Reading a nanobody interface through its mutants

The target was a DUF4375 domain-containing protein from an Actinomycetales bacterium, possibly just one domain of it: MPDLDATEVWDRAIEYLADGLPEDAGYGDRHLTEALSVNGAIEANGMEQVFEAHDLAEAIIAFHWFGLVDVAEFLEEAPSRIGTNLDEDEEEDASNEYYDLEVVDRLAEALEEKLETNPEAFLPL

The starting binder was this nanobody: QVQLQESGGGLVQAGGSLRLSCAASGSVSNIKLMDWDRQAPGKQRELVATITSSGLAYYADSVKGRFTISRDNAKNTVYLQMNSLKPEDTAVYYCNAMVETSSGRLEDYWGQGTQVTVSS

A model of the two together, with the target as the first chain:
């Protein structure tokens, strides 16, 4: 679709984090917004806080939908494998595992692909 | 490499129920998501529901609370239980499997579709 630019769709999803997802948002917009929400929470607050504060199910589905299967599987496994009440070394290790996935760059590439294959999933610009 | 066979469509009165099935065969171990989509005459195909291999589910807003997606891992079969059907649910329903390639990308495989018609 010539109307859909990845940078603009991405920036719109960032605005949705602050303003809320509109009722007429596409299912791709919802998936992108949820993935960015969890990523931002991890970057800002660390892994343990996210396990305690977030229901990860929608993010896990979103990462699968974008084809980031390893990210989705990491988030699904992490609460039980890594747990809570982490000391500093355990928190650092968990954070490094997450950062090694390079989520933001890979999500941006996946968005470009989804705009080509599933433009209907996103609200027109 | 993945073959999908839908069944369970038909004619039903508004307020009724149907259960769609989608049986997967072939290289099923690489399936990461299965979807139900639908397309009414003259409209774009839309996502209805998604389920992961672990059973996590997503639903379009138009069907939340009325439709339930589930899976039977032993049969490699995904179901869509459709309750409280409305005439606007009339469409061809397609099963989709998203299969992970060796590069980590997902490739789509589609069934042939099954007609659901809801009369008022």
């Amino acid at each position: 679709m010539p109307d859909l630019d990845a940078t603009e769709v991405w920036d719109r999803a960032i605005e949705y984090l602050a303003d809320g997802l509109p009722e007429d948002a596409g299912y791709g917009d919802r998936h992108l917004t949820e993935a960015l929400s969890v990523n931002g929470a991890i970057e800002a607050n660390g892994m343990e806080q996210v396990f305690e504060a977030h229901d990860l199910a929608e993010a896990i589905i979103a990462f699968h939908w974008f084809g980031l299967v390893d990210v989705a599987e990491f988030l699904e496994e992490a609460p039980s494998r890594i747990g809570t009440n982490l000391d500093e070394d355990e928190e650092e290790d968990a954070s490094n595992e997450y950062y090694d996935l390079e989520v933001v760059d890979r999500l941006a590439e996946a968005l470009e692909e989804k705009l080509e294959t599933n433009p209907e999933a996103f609200l027109p610009l | 490499q993945v073959q999908l066979q839908e069944s369970g469509g038909g004619l039903v009165q508004a307020g009724g129920s149907l259960r769609l099935s989608c049986a997967a065969s072939g290289s099923v171990s690489n399936i990461k998501l299965m979807d139900w989509d639908r397309q009414a005459p003259g409209k774009q195909r839309e996502l209805v529901a998604t389920i992961t291999s672990s059973g996590l589910a997503y639903y379009a807003d138009s069907v939340k609370g009325r439709f339930t997606i589930s899976r039977d891992n032993a049969k490699n079969t995904v179901y869509l239980q459709m309750n409280s059907l409305k005439p606007e649910d009339t469409a061809v329903y397609y099963c989709n499997a998203m299969v992970e390639t060796s590069s980590g990308r997902l490739e789509d495989y589609w069934g042939q579709g099954t007609q659901v018609t809801v009369s008022s």

The site was largely helical, with a hydrophobic and aromatic patch (target Ala57, Ile60, Ile61, His64, Trp65 and Val69) among several glutamates. Binder Leu33 and Leu56 lay on the patch, while binder Lys32, Asp61 and Arg105 formed salt bridges with target Glu73, Arg30 and Glu113, respectively. Numbering runs sequentially along each chain, not by an antibody scheme. Every structure and effect on binding here came from computation, not experiment.

1. The first mutant had glutamate in place of Tyr58, histidine in place of Met98 and valine in place of Leu106. On the target, the tyrosine had touched Arg30, His31 and Ile61, the methionine Trp65, and the leucine Gly67. In the prediction, this looked like a large improvement, and it became the current lead. Val106 kept its contact, His98 only grazed target Trp65 and Lys114, and the new glutamate sat near target Glu34 and Glu58. Like charges repel, so these contacts did not explain the gain.

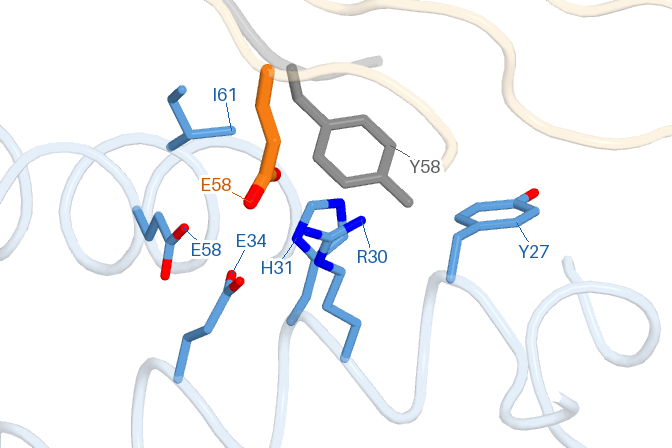
Glutamate (orange) in place of binder Tyr58 (gray), with target residues in blue, including Arg30, His31, Glu34 and Glu58. Only one of the repeated predictions is pictured each time, with dashes for its possible hydrogen bonds; the text follows the consensus of the predictions, so the two can differ.

2. Next came histidine in place of Ser54, valine in place of Leu56 and isoleucine in place of Ala57, all in CDR2. The serine had hydrogen-bonded to target Glu76, the leucine had covered target Ala57, Ile60 and Ile61, and the alanine had grazed that Ile61. The model expected binding to fall steeply. His54 kept the hydrogen bond and Val56 the same partners, but binder Leu33 left target Trp65, so altered packing may have been the cost.

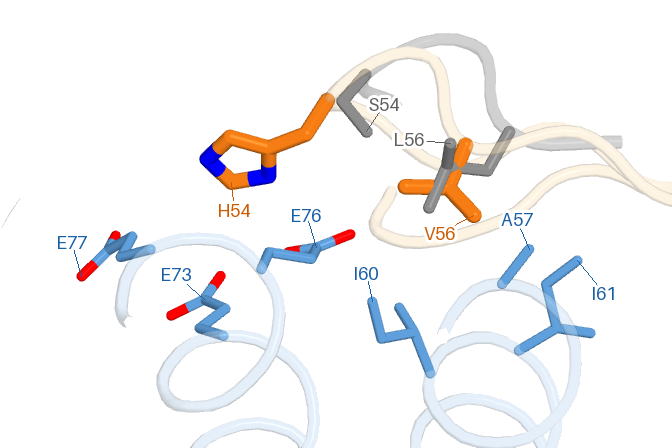
Valine in place of Leu56 and histidine in place of Ser54, with target Ile60, Ile61, Glu73 and Glu76.

3. This mutant carried arginine in place of Lys32, methionine in place of Leu56 and histidine in place of Ala57. The lysine had met target Val69 and Glu73, while the other two lay at the hydrophobic patch. The predicted result was much weaker binding. Arg32 preserved both contacts and His57 only brushed the target, but Met56 traded target Ala57 and Ile61 for Glu76, probably a poorer partner for a nonpolar side chain.

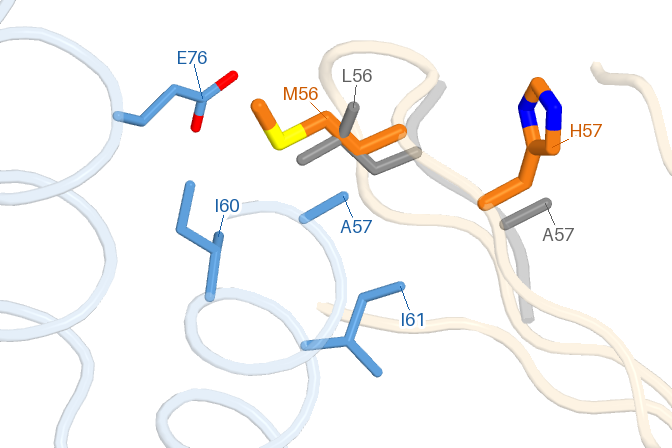
Methionine in place of Leu56 and histidine in place of binder Ala57, with target Ala57, Ile60, Ile61 and Glu76.

4. Lysine went in place of Leu33, which had rested on target His64 and Trp65, and valine in place of binder Glu58, which had faced two target glutamates. As modelled, this looked like a long step backward. No reliable pose emerged, though burying a charge against aromatic rings was one plausible cause.

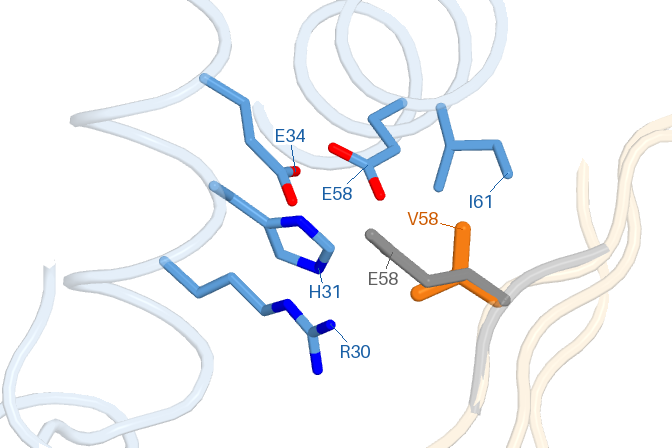
Valine in place of binder Glu58, overlaid on the current lead's pose, with target Arg30, His31, Glu34 and Glu58.

5. The mutations were alanine in place of Ser53, threonine in place of binder Ala57 and glutamine in place of Asp108. The serine had lacked a steady partner, and the others had grazed target Ile61 and Lys114, respectively. Binding was expected to rise, and this mutant became the current lead. Gln108 hydrogen-bonded to target Asn118, while the other two gained nothing. The longer, neutral amide plausibly helped, though it was not tested alone.

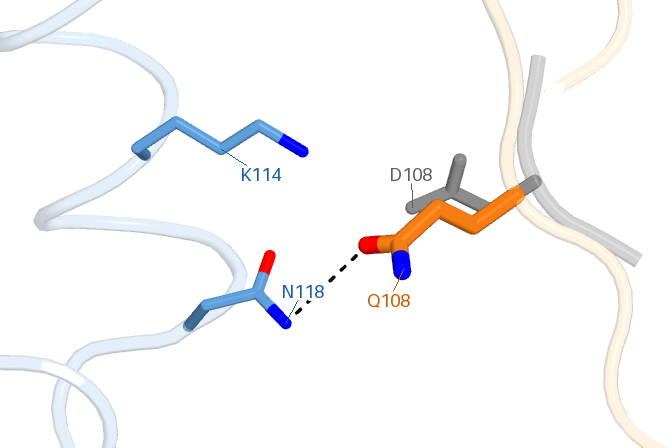
Glutamine in place of Asp108, with target Lys114 and Asn118.

6. Tyrosine was put in place of Lys32, the partner of target Glu73, and lysine in place of binder Glu58, a neighbour of the target's own Glu58. The pair produced weaker predicted binding. Tyr32 hydrogen-bonded to the backbone of target His64, but Lys58 only skimmed the nearby acids. The salt bridges to target Glu73 and Arg30 both vanished, probably outweighing any relief of repulsion.

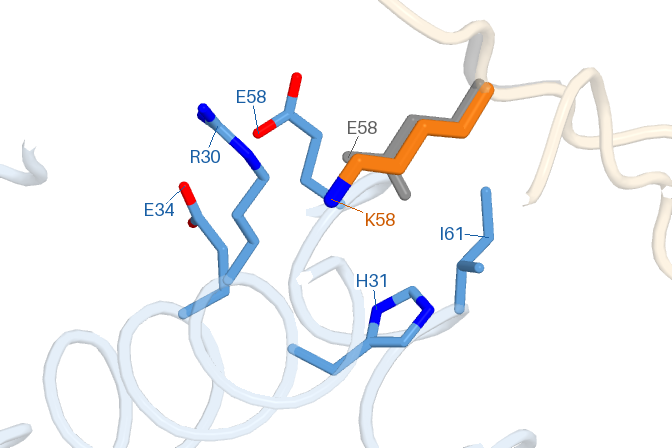
Lysine in place of binder Glu58, with target Arg30, His31, Glu34 and Glu58.

7. This mutant had tyrosine in place of Leu33, serine in place of Thr50 and tryptophan in place of Leu56. The leucines had covered the patch, and the threonine had touched target Ile61. By computation, it looked like a major setback. Tyr33 and Ser50 kept their partners, but Trp56 lost target Ile61, and CDR3 lost contacts with target Trp65 and Asn118. The larger rings may have prevented close seating.

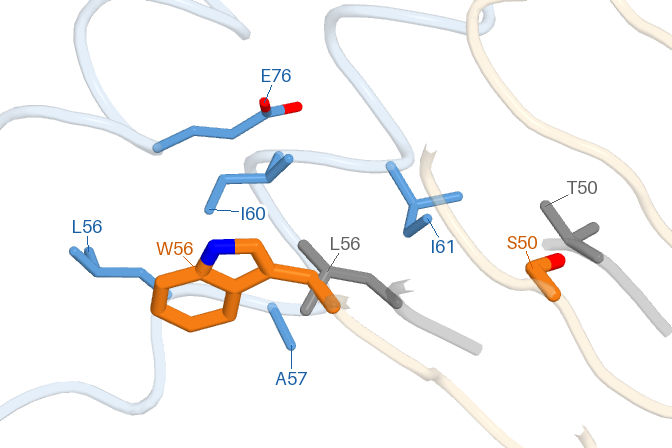
Tryptophan in place of binder Leu56 and serine in place of Thr50, with target Ala57, Ile60, Ile61 and Glu76.

8. Next were glutamine in place of Lys32, tyrosine in place of binder Glu58 and histidine in place of Val106. The old residues had sat by target Glu73, Glu58 and Gly67, respectively. The model expected binding to drop sharply. The restored tyrosine hydrogen-bonded to target Arg30 and His106 stayed on target Gly67, but neutral Gln32 made no salt bridge. That loss may have hurt, as may binder Asp37 approaching the like charge of target Glu120.

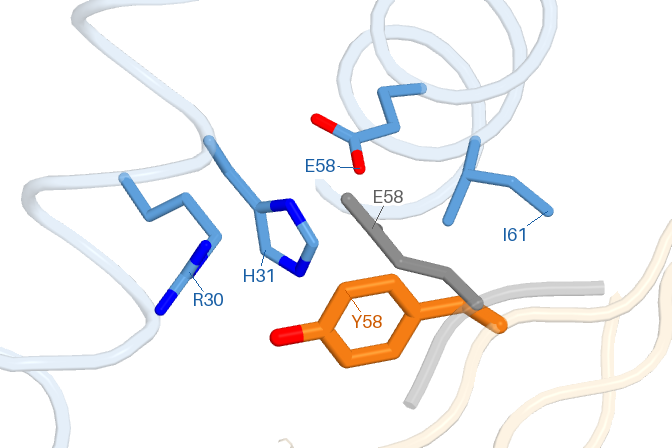
Tyrosine in place of binder Glu58, with target Arg30, His31, Glu58 and Ile61.

9. Here tyrosine stood in place of Thr50, lysine in place of Arg105 and serine in place of Gln108, whose respective target partners had been Ile61, Glu113 and Asn118. What this produced was far weaker computed binding. Tyr50 reached target His31 and Trp65, the pose shifted, and neither Lys105 nor Ser108 held a steady contact. The ring may have displaced the binder while the shorter side chains gave up two polar anchors.

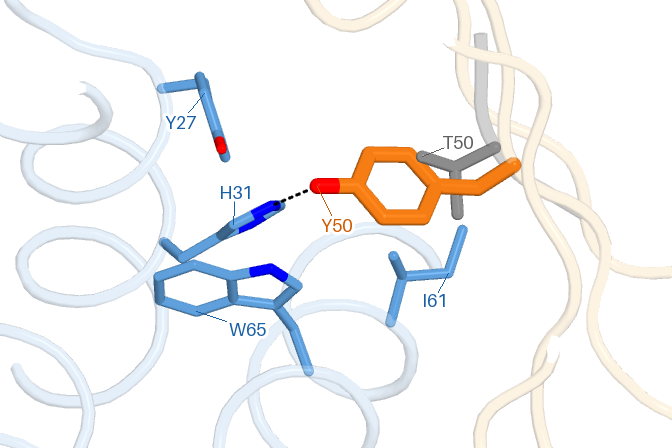
Tyrosine in place of Thr50, with target Tyr27, His31, Ile61 and Trp65.

10. The mutant combined phenylalanine in place of Leu33 with threonine in place of both Leu56 and Arg105. The leucines had lain on the patch, and the arginine had paired with target Glu113. In the model, it looked like a severe step backward. The pose was too uncertain to read, but disturbing both hydrophobic anchors and a salt bridge was a likely reason.

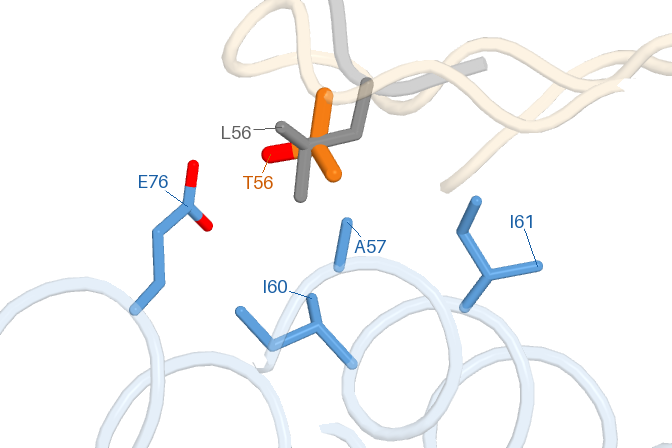
Threonine in place of Leu56, with target Ala57, Ile60, Ile61 and Glu76.

11. Isoleucine went in place of Thr52, proline in place of Ser54 and serine in place of Glu100. On the target, the first had touched Ile61 and His64, the second Glu76, and the third Val69. Binding was predicted to fall a long way, and no dependable pose was found. Proline lacks serine's hydroxyl and restricts the backbone, so it may have disrupted CDR2.

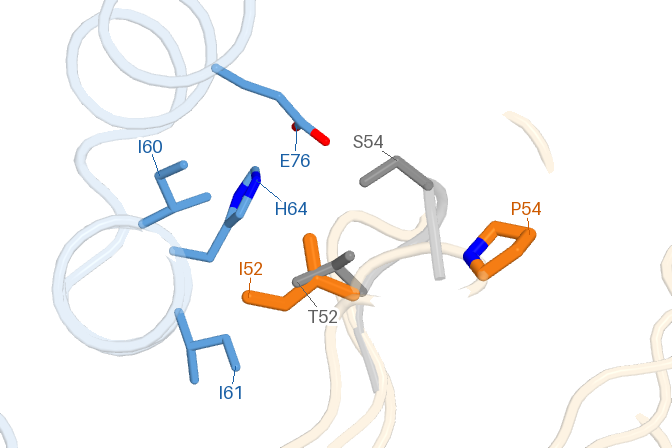
Isoleucine in place of Thr52 and proline in place of Ser54, overlaid on the current lead's pose, with target Ile61, His64 and Glu76.

12. This mutant had glutamine in place of Lys32, methionine in place of Thr50 and valine in place of Leu56. The lysine had paired with target Glu73, and the others had shared target Ile61. The mutations yielded much weaker modelled binding. Met50 added target His31 and Trp65, but binder His98 lost that tryptophan, Val56 missed target Ile60, and the salt bridge disappeared. The new packing apparently could not repay those losses.

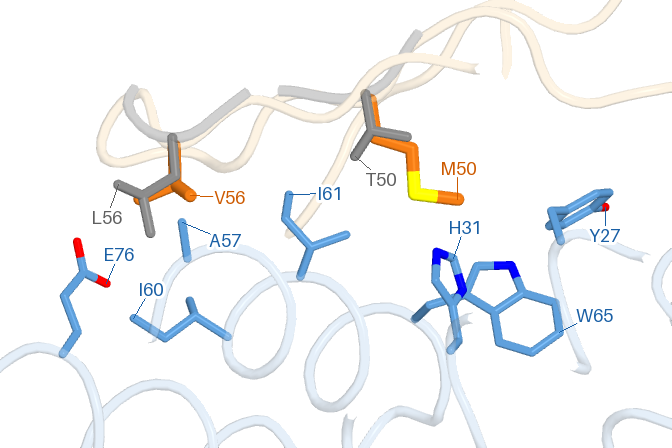
Valine in place of Leu56 and methionine in place of Thr50, with target His31, Ile60, Ile61 and Trp65.

13. Then came tryptophan in place of Thr50, isoleucine in place of Glu100 and tyrosine in place of Arg105, which had met target Ile61, Val69 and Glu113, respectively. The prediction made this look like a large setback. No trustworthy pose showed why, though crowding at position 50 and the lost arginine charge were both candidates.

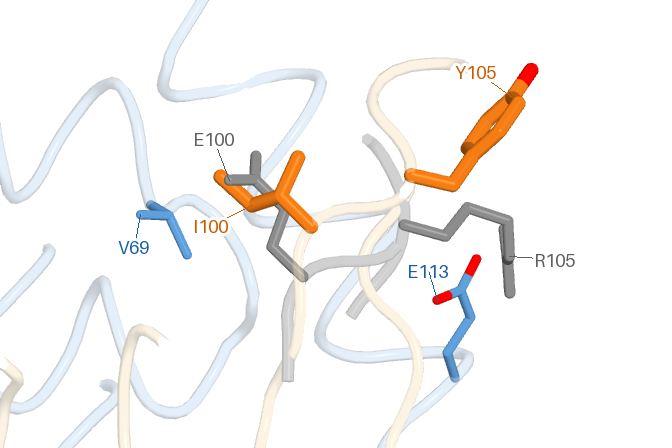
Tyrosine in place of Arg105 and isoleucine in place of Glu100, with target Val69 and Glu113.

14. Serine stood in place of Asp35, asparagine in place of Thr50 and valine in place of Thr52. The aspartate had grazed target Trp65, both threonines had touched target Ile61, and Thr52 had also met target His64. The model expected binding to hold about level, and the current lead stayed. Ser35 had no steady partner, Asn50 and Val52 kept their contacts, and binder His98 gained hydrogen bonds. Similarly sized replacements for the threonines seemed tolerable.

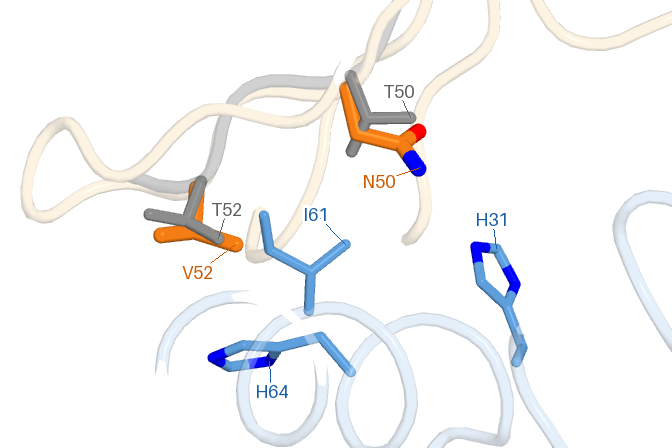
Valine in place of Thr52 and asparagine in place of Thr50, with target His31, Ile61 and His64.

15. Glutamine was put in place of both His98 and Glu100, which had leaned on target Trp65 and Val69, respectively. This produced tighter predicted binding, and the mutant became the current lead. Both contacts survived, and Gln98 added hydrogen bonds to target Lys114 and the backbone of target His64 and Trp65. Its flexible amide, both donor and acceptor, probably suited those partners, though removing a charge near an acidic surface may also have helped.

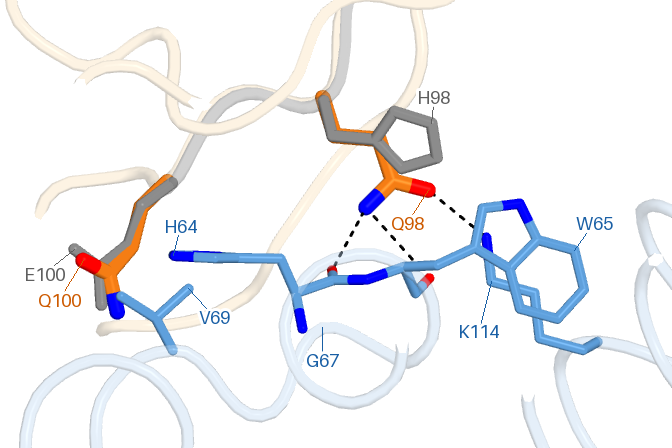
Glutamine in place of His98 and Glu100, with target His64, Trp65, Val69 and Lys114.

16. This mutant carried valine in place of Asp35, isoleucine in place of Leu56 and aspartate in place of Gln108. The old residues had, in turn, grazed target Trp65, covered the patch and bonded to target Asn118. Binding was expected to fall. Val35 made no steady contact, Ile56 kept the patch, and Asp108 formed a salt bridge with target Lys114. Binder Gln98 lost its bonds to that lysine and the target Trp65 backbone, suggesting that the new bridge competed with an existing network.

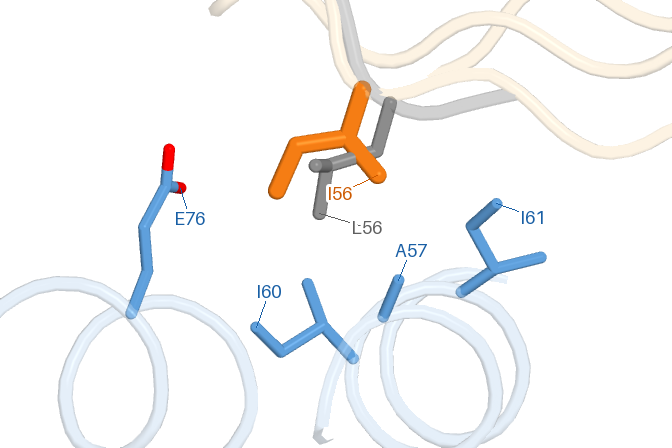
Isoleucine in place of Leu56, with target Ala57, Ile60, Ile61 and Glu76.

The best design was mutant 15, which built on mutants 1 and 5, had a confidently modelled interface and was predicted to bind far better than the start: QVQLQESGGGLVQAGGSLRLSCAASGSVSNIKLMDWDRQAPGKQRELVATITASGLTEYADSVKGRFTISRDNAKNTVYLQMNSLKPEDTAVYYCNAQVQTSSGRVEQYWGQGTQVTVSS

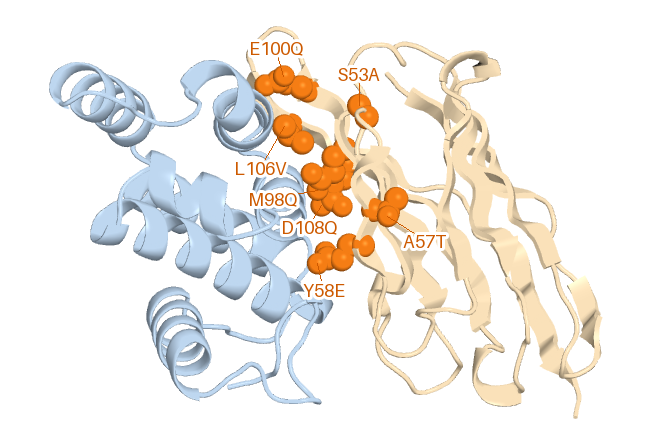
The whole final complex, with the target pale blue, the binder pale orange and side chains that differ from the start as orange spheres.

The predictions favored leucines at binder positions 33 and 56 on the hydrophobic patch, flanked by Lys32, Ser54 and Asp61 meeting target Glu73, Glu76 and Arg30. In CDR3 they favored neutral amides: Gln98 at the target backbone and Lys114, Gln100 on target Val69, and Gln108 at target Asn118. Glutamate at binder position 58 was also preferred, for no reason evident in its contacts. They disfavored replacing either leucine or Lys32, large side chains at position 50, and proline at 54. Mutants lacking Arg105 also fared poorly, although its salt bridge was not among the final contacts. Because mutations always came in groups, each single-position preference remained an inference.